# Editing a minibinder against a RES domain protein

The target is a RES domain-containing protein from Pseudomonadota. Every structure and binding effect described here is predicted by computation, not measured.

Target sequence: MWTPSALASERRPIDGAFWRVVEAQHRNSTLALVEDANLADQAILEAEIETVKPTLPLAARGLHYLLSTPFRYRPGYPGSRFRRHDQGPGANDGVFYAAEAIETAMAETAFYRFLFFSFTEMRGRPSNTPHTAFQADVTGLALDLTLPPLNRDRADWTRPVDYEPCQSLADAARQAEVEAILYESVRDPERRRNIAVLRPEVLARGRQITGQQTWWLHMTPDVVTCVCEFPAQGLSYRRADFSDPRLG

Starting binder sequence: MSLLSFIVAGNKKGMREMIDILASVLVRTVKKLRARGKKVNYEAAKSIYKYIVYKLGDDDYSSYILDFYYEQMKKYKKNNPDVQEVLKDNR

Predicted complex (target, then binder):
């Protein structure tokens, strides 16, 4: 078990750009089908949406929404690798997850799409959907779980389903004023590094996303094929190549 | 808001709460627009619902999440008169 004081001594400065992938969406007004709709009508829709959105913490204000959204307080939100199941406003902060390499970000995306199909049994029609890959600049104090001495516990950091060791580490890291955690991606076949950003302040230097690529993901129940035209690149991920038991 | 996380965690309570929220936002919005004299037919209400799912999905949004919550809304509609009225085909 790693104590907060031990983790504080292992913090290291980082300054890098990390990839995250989201499905692209049209930005058209939704009220185009409402005759004589105006800006006041749109404001009503936006206000109703805002009444139910989780609170955006002060430290995340001013960030691009793709950077700030993971930090909104989410009561009842299930846990993730470095975040416990939400037990209340003071218990956990959000986490922004990203990857050092675009290939890792795509592997993570493909994995969670296969996981979605496993749980919903919506093994629907093949699709070809546009995605935005974007970069976030991170400047702050991080732990690197891939380096000594922390890599001593690599087996705990790389558990595919049981996140308790990572969640316990993140609790101690937050107490130690750690701002981000670099860690091995268990979804990437080459096990390259991901980052878990614990504090939105380390994203504030850029405030905006910096790199963008458009990727097309062709999804079938068994294969995800990812294509980017600029720069030209193709990636493919088979469901069977992931060793996660939830993909059965 | 993490629409995907409730699904992959198998959290039926969380999914039910999300559909309640989506329905309430849709119904309140359509009722307010109609009170302002706007004509909100079935296709317009459906477009509004898809936008609500998009906005509440945030960075977890996908067309698969939309399809899932669209099917959930159809089930929810069967026992919810306010949603039935909002999504009524008024051609």
């Amino acid at each position: 078990m790693w104590t907060p004081s031990a983790l504080a001594s292992e913090r290291r400065p980082i300054d890098g750009a990390f990839w995250r992938v989201v499905e692209a969406q049209h930005r058209n007004s939704t009220l185009a089908l409402v005759e004589d709709a105006n800006l006041a009508d749109q404001a009503i829709l936006e206000a109703e949406i805002e009444t139910v959105k989780p609170t955006l913490p002060l430290a995340a204000r001013g960030l691009h929404y793709l950077l700030s959204t993971p930090f909104r307080y989410r009561p009842g939100y299930p846990g993730s690798r470095f975040r416990r199941h939400d037990q209340g406003p003071g218990a956990n902060d959000g986490v922004f997850y990203a990857a050092e390499a675009i290939e890792t970000a795509m592997a993570e995306t493909a994995f969670y799409r296969f996981l979605f199909f496993s749980f919903t049994e919506m093994r629907g029609r093949p699709s070809n959907t546009p995605h935005t890959a974007f970069q976030a600049d991170v400047t702050g104090l991080a732990l690197d779980l891939t380096l000594p001495p922390l890599n001593r516990d690599r087996a705990d950091w790389t558990r595919p389903v049981d996140y308790e060791p990572c969640q316990s580490l993140a609790d101690a890291a937050r107490q130690a004023e750690v701002e981000a955690i670099l860690y091995e991606s268990v979804r990437d076949p080459e096990r390259r590094r991901n980052i878990a950003v614990l504090r939105p302040e380390v994203l504030a230097r850029g405030r905006q996303i910096t790199g963008q690529q458009t990727w097309w993901l062709h999804m079938t129940p068994d294969v995800v094929t990812c294509v980017c035209e600029f720069p030209a690149q193709g990636l493919s991920y088979r469901r069977a190549d992931f060793s996660d038991p939830r993909l059965g | 808001m993490s629409l995907l996380s409730f699904i992959v965690a198998g959290n039926k309570k969380g999914m039910r709460e999300m559909i309640d929220i989506l329905a309430s936002v849709l119904v309140r919005t359509v009722k307010k627009l109609r009170a302002r004299g706007k004509k909100v037919n079935y296709e317009a209400a459906k477009s509004i619902y898809k936008y609500i799912v998009y906005k509440l999905g945030d960075d977890d949004y996908s067309s698969y999440i939309l399809d899932f919550y669209y099917e959930q809304m159809k089930k929810y509609k069967k026992n919810n008169p306010d949603v039935q009225e909002v999504l009524k085909d008024n051609r």

The starting binder has 91 residues and four helices. Helices 2 and 3 lie against the target helix carrying Leu45, Glu48, Ile49 and Val52. Helices 1 and 4 meet the aromatic patch around target Phe116, and helix 1 also reaches the target loop at Tyr77 and Pro78.

Each round makes two edits to the running best, initially this binder. They carry forward only if the result ranks higher.

## Round 1: alanine in place of Lys32, glutamine in place of Ile65

Problem: What follows from trimming a helix 2 side chain and making helix 4 more polar?

Solution: The design ranks about the same. Ala32 gives up the salt bridge to target Glu48, while Gln65 rests against target Phe116 as isoleucine does. That bridge appears dispensable.

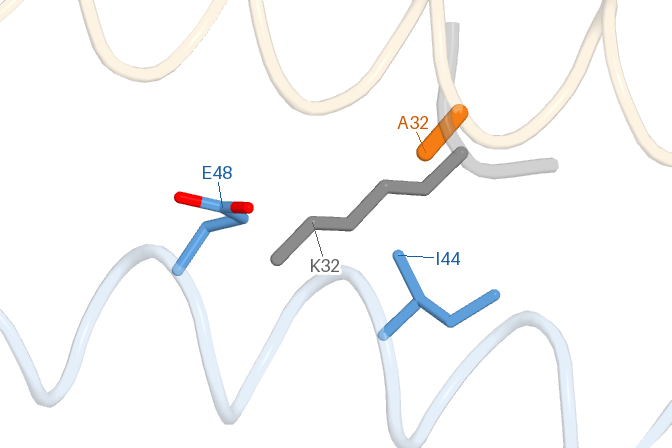
Alanine (orange) in place of binder Lys32 (gray), beside target Ile44 and Glu48 (blue). In every panel, a dashed line is a polar contact in that particular model; only those that persist from model to model count as bonds in the text.

## Round 2: proline in place of Arg28, tyrosine in place of Lys38

Problem: How does removing positive charges from helix 2 and the following loop play out?

Solution: Predicted affinity falls. Pro28 loses arginine's salt bridge to target Glu48 and hydrogen bond to target Thr51, and may strain its helix. Tyr38 trades a salt bridge with target Asp41 for a hydrogen bond. Either edit could weaken the match to this acidic surface.

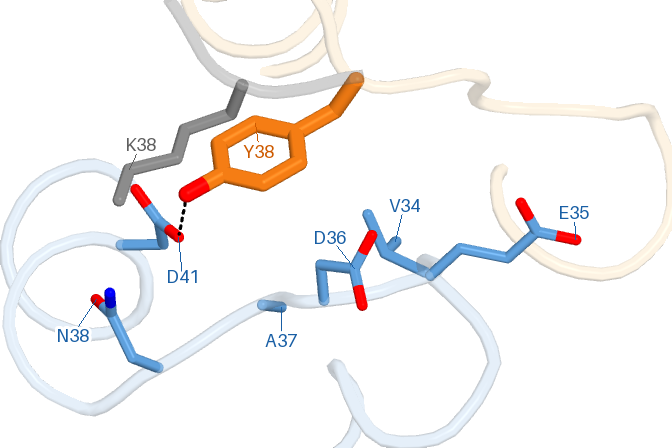
Tyrosine in place of binder Lys38, near target Val34, Asp36 and Asp41.

## Round 3: lysine in place of Val25, arginine in place of Tyr64

Problem: What does added positive charge in helices 2 and 4 do?

Solution: The result ranks far lower. Lys25 bonds with target Glu48 and Thr51 but loses valine's nonpolar contact with target Ile49. Arg64 stays against the target's Phe116 and Phe117 but leaves its Arg113, Ser127 and Met219. Lost packing and repulsion from target Arg113 are both plausible causes.

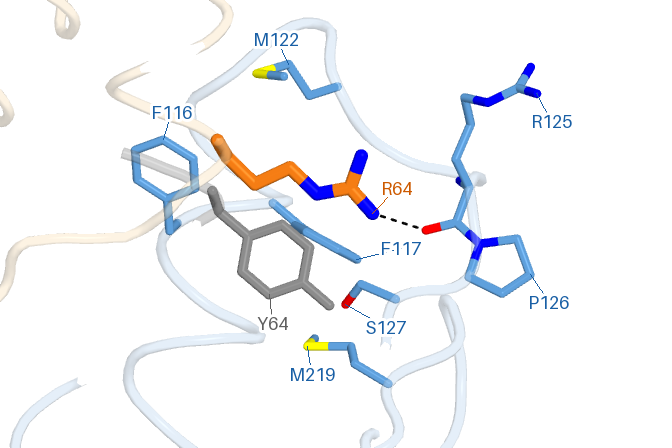
Arginine in place of binder Tyr64, near target Phe116, Phe117 and Arg125.

## Round 4: valine in place of Arg28, serine in place of Asp67

Problem: How do smaller, uncharged residues fare in helices 2 and 4?

Solution: They rank lower. Val28 still touches target Glu48, without the salt bridge or the hydrogen bond to target Thr51. Ser67 drops a bridge to target Arg125. Both replacements of Arg28 accompany a decline, suggesting that its polar contacts matter, though neither is tested alone.

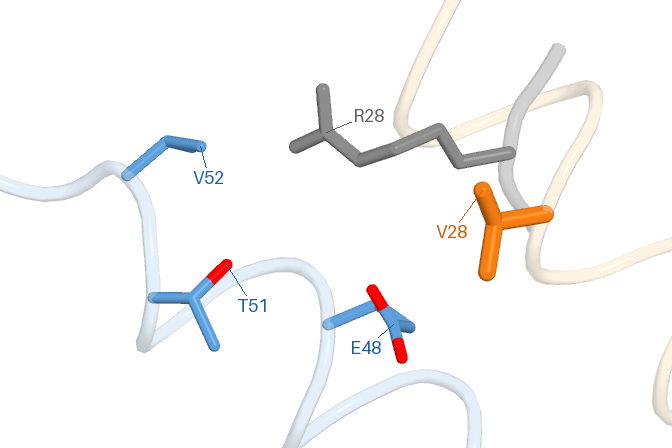
Valine in place of binder Arg28, beside target Glu48, Thr51 and Val52.

## Round 5: glycine in place of Ala9, aspartate in place of Tyr64

Problem: What happens when helix 1 loses a methyl group and helix 4 gains an acid?

Solution: Predicted affinity rises, making this the running best. Asp64 forms a salt bridge with target Arg113 and retains contact with target Phe116 and Phe117, while Gly9 lets go of target Pro78. Together with round 3, this suggests that position 64 prefers negative charge, although glycine may contribute.

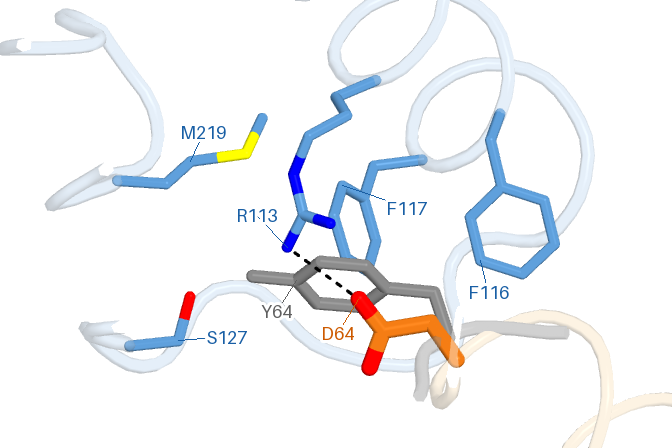
Aspartate in place of binder Tyr64, near target Arg113, Phe116 and Phe117.

## Round 6: arginine in place of Lys39, phenylalanine in place of Ser47

Problem: How do larger side chains in helix 3 and the preceding loop compare?

Solution: The ranking hardly moves. Arg39, like lysine, only grazes target Val34 and Glu35. Phe47 settles against target Thr30 and Leu33, but elsewhere helix 1 loses contact with target Pro78, perhaps offsetting any gain.

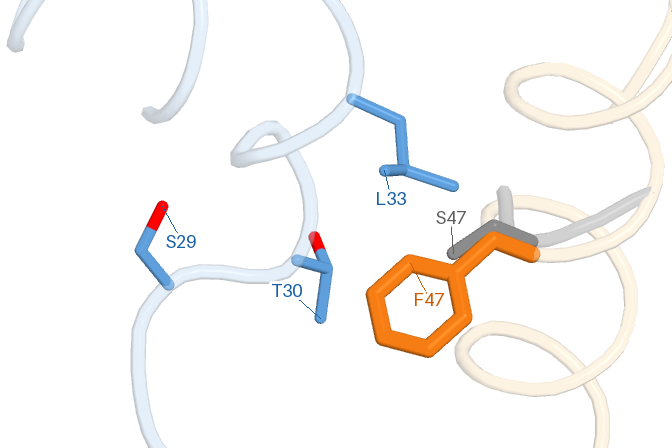
Phenylalanine in place of binder Ser47, near target Ser29, Thr30 and Leu33.

## Round 7: alanine in place of Ser47, arginine in place of Tyr51

Problem: What comes of changing neighboring turns of helix 3?

Solution: Predicted affinity holds roughly steady. Ala47 makes as little contact as serine. Arg51 keeps the target's Thr30 but loses tyrosine's packing against its Leu45, Glu46 and Ile49, along with the hydrogen bond to that glutamate. The contacts do not explain why this costs so little.

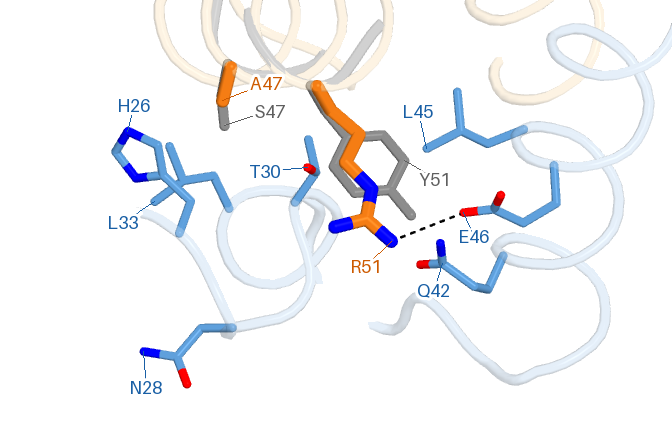
Arginine and alanine in place of binder Tyr51 and Ser47, near target Thr30, Leu45 and Glu46.

## Round 8: glutamate in place of Lys55, threonine in place of Ser62

Problem: How does a charge reversal in helix 3 fare alongside a branched loop residue?

Solution: The pair ranks higher and joins the running best. Lys55 pairs with target Glu46 but sits near positive target Lys53. Glu55 reverses this, bridging to the lysine while lying near the glutamate. Backbone hydrogen bonds also link Glu55 to target Tyr73 and Thr62 to target Glu23, so either edit could be responsible.

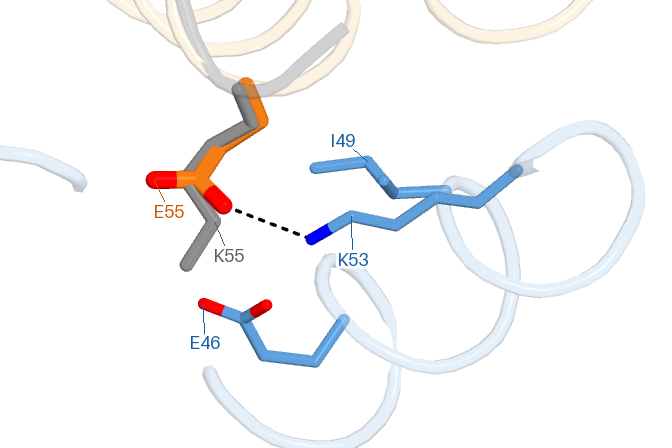
Glutamate in place of binder Lys55, beside target Glu46, Ile49 and Lys53.

## Round 9: arginine in place of Phe6, isoleucine in place of Val8

Problem: What do a new charge and a little extra bulk do in helix 1?

Solution: Little changes in the ranking. Ile8 meets target Leu115 and Phe119 just as valine does. Arg6 merely brushes target Arg74 and Gly76, replacing phenylalanine's firmer contact with that glycine.

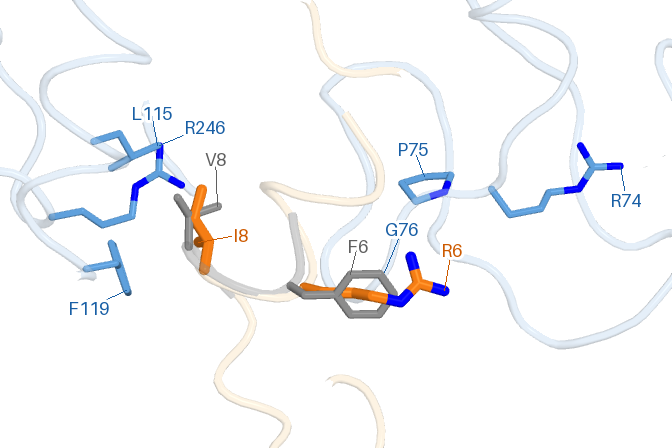
Isoleucine and arginine in place of binder Val8 and Phe6, near target Gly76, Leu115 and Phe119.

## Round 10: glycine in place of Ser5, isoleucine in place of Val8

Problem: How does the same isoleucine fare with a different helix 1 edit?

Solution: Predicted affinity rises, and both edits enter the running best. Ile8 keeps valine's partners. Gly5 loses a hydrogen bond to the backbone of target Gly76, while binder Phe6 gains target Tyr77 and Pro78, and binder Met18 also reaches that tyrosine. Given round 9, glycine may help by letting the helix settle differently, but its effect is not isolated.

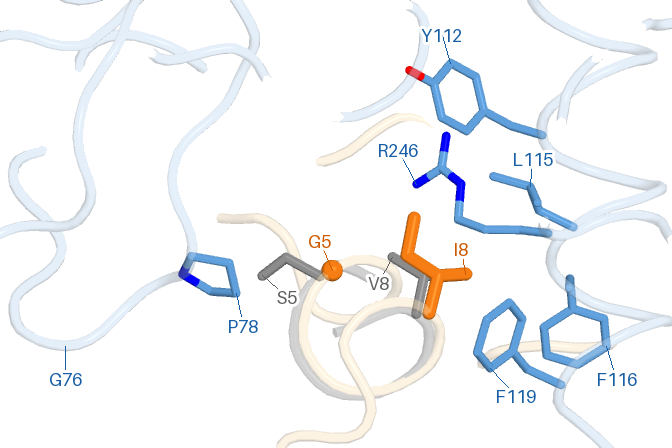
Isoleucine and glycine in place of binder Val8 and Ser5, near target Pro78, Leu115 and Phe119.

## Round 11: glutamate in place of Ile8, asparagine in place of Thr62

Problem: What results from an acid in helix 1 and an amide just before helix 4?

Solution: Predicted affinity falls sharply. Glu8 leaves target Leu115 and Phe119 to bond with target Tyr112, Tyr163 and Arg246, and binder Phe6 comes off target Tyr77 and Pro78. Asn62 keeps target Arg113 and adds target Glu23. The new polar bonds probably cannot repay the disrupted hydrophobic packing.

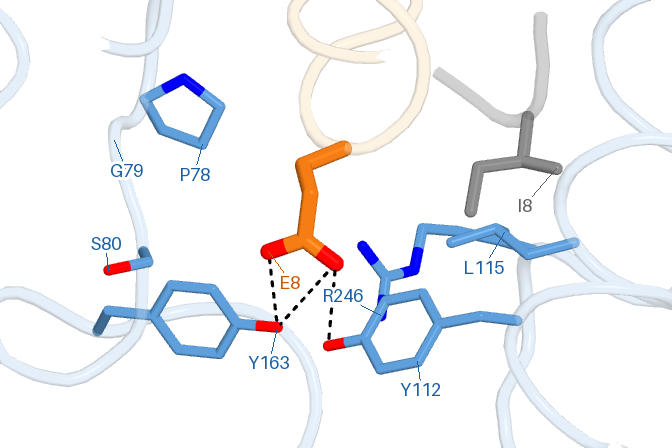
Glutamate in place of binder Ile8, near target Tyr112, Tyr163 and Arg246, with the old binder overlaid on the new pose.

## Round 12: isoleucine in place of both Ala44 and Asp58

Problem: How does hydrophobic bulk suit helix 3 and the loop after it?

Solution: This design ranks far lower. Ile44 adds target Val34 to its contact with target Leu33. Ile58 touches target Tyr73 instead of target Thr69 and Arg74, forfeiting a salt bridge to the arginine. Binder Phe6 and Met18 also leave target Tyr77, so a looser hold on that loop may be the cause.

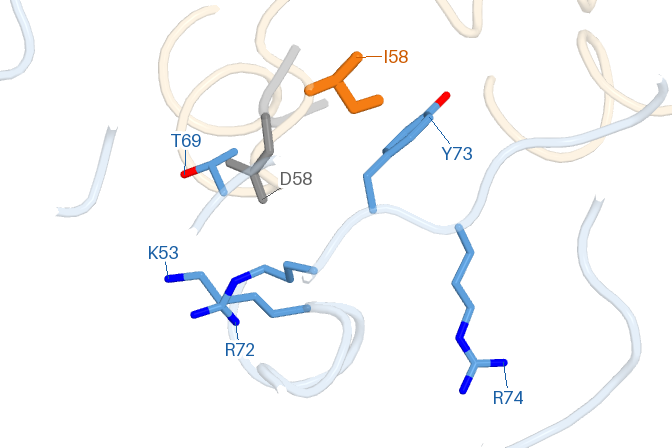
Isoleucine in place of binder Asp58, near target Thr69, Tyr73 and Arg74.

## Round 13: phenylalanine in place of Leu56, isoleucine in place of Phe68

Problem: What if helix 3 gains an aromatic ring and helix 4 loses one?

Solution: A large fall in predicted affinity follows. Phe56 keeps leucine's partners, target Val52 and Lys53. Ile68 retains target Met122 but no longer reaches target Phe116 or Thr120, and helix 1 loses packing too. The missing ring may matter, though crowding at position 56 is also possible.

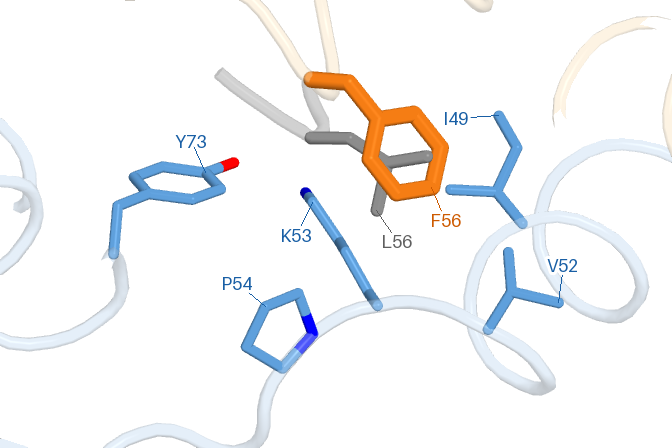
Phenylalanine in place of binder Leu56, beside target Val52 and Lys53.

## Round 14: tyrosine in place of Leu4, methionine in place of Leu33

Problem: How do longer replacements for leucines in helices 1 and 2 fare?

Solution: They rank far lower. Tyr4 keeps target Tyr112 and Phe116, adding a hydrogen bond to the former's backbone. Met33 keeps target Asp41 and gains target Leu31. These contacts leave the decline unexplained.

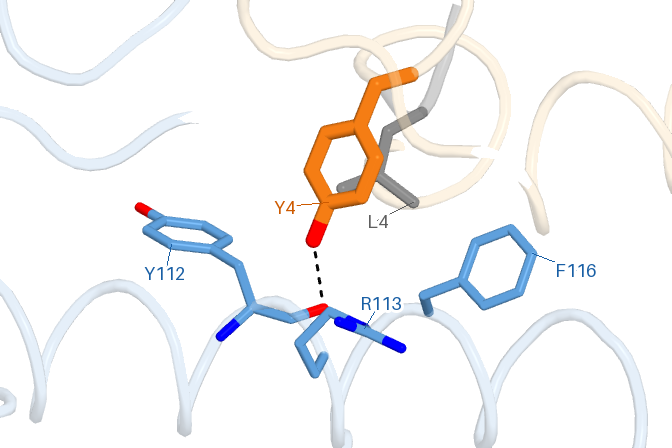
Tyrosine in place of binder Leu4, near target Tyr112, Arg113 and Phe116.

## Round 15: tyrosine in place of Lys32, asparagine in place of Lys39

Problem: What do neutral replacements for lysines in and after helix 2 bring?

Solution: Predicted affinity falls. Tyr32 lies against target Ile44 and Glu48 without lysine's salt bridge, and Asn39 only skims target Val34. Round 1 sheds the same bridge with little effect, so that loss alone is an unlikely explanation.

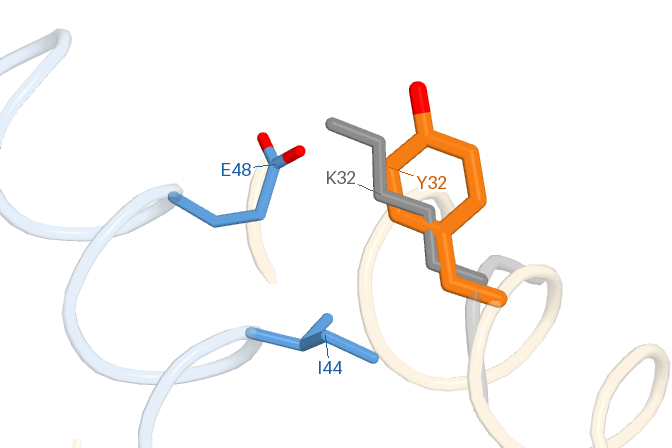
Tyrosine in place of binder Lys32, beside target Ile44 and Glu48.

## The overall best design

The design from round 10 is the overall best and ranks far higher than the start. It carries Gly9 and Asp64 from round 5, Glu55 and Thr62 from round 8, and Gly5 and Ile8 from round 10.

Final binder sequence: MSLLGFIIGGNKKGMREMIDILASVLVRTVKKLRARGKKVNYEAAKSIYKYIVYELGDDDYTSDILDFYYEQMKKYKKNNPDVQEVLKDNR

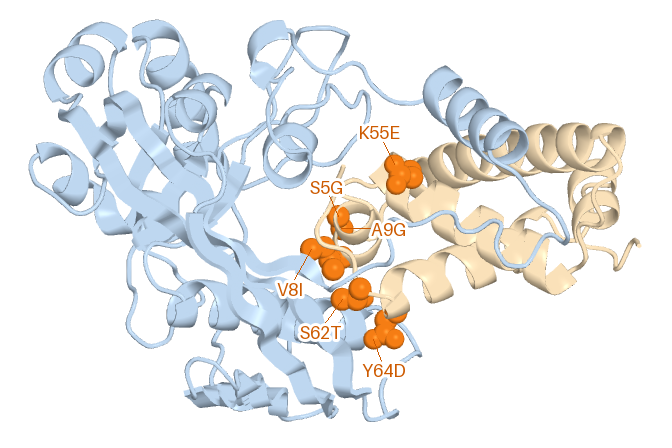
The final complex, with the target pale blue, the binder pale orange and side chains that differ from the start as orange spheres.

## What this target wants

The predictions favor nonpolar side chains on two surfaces. Binder Leu4, Ile7, Ile8 and Phe68 cover the patch around target Phe116 and Phe119, while binder Val25, Ile52 and Leu56 line the target helix around Ile49 and Val52. Glycines at binder positions 5 and 9 accompany gains, with binder Phe6 ending up against target Tyr77 and Pro78.

They also favor complementary charges: binder Arg28 by target Glu48, binder Lys38 by target Asp41, binder Glu55 by target Lys53, and binder Asp58 by target Arg74. Aspartate appears to suit position 64, although its bridge to target Arg113 is absent from the final model.

Because edits come in pairs, advice on any single position is an inference. With that limit, the predictions argue against an acid at binder position 8, positive charge at 25 or 64, removing the charge at 28 or 58, larger rings at 4 or 56, and losing the ring at 68.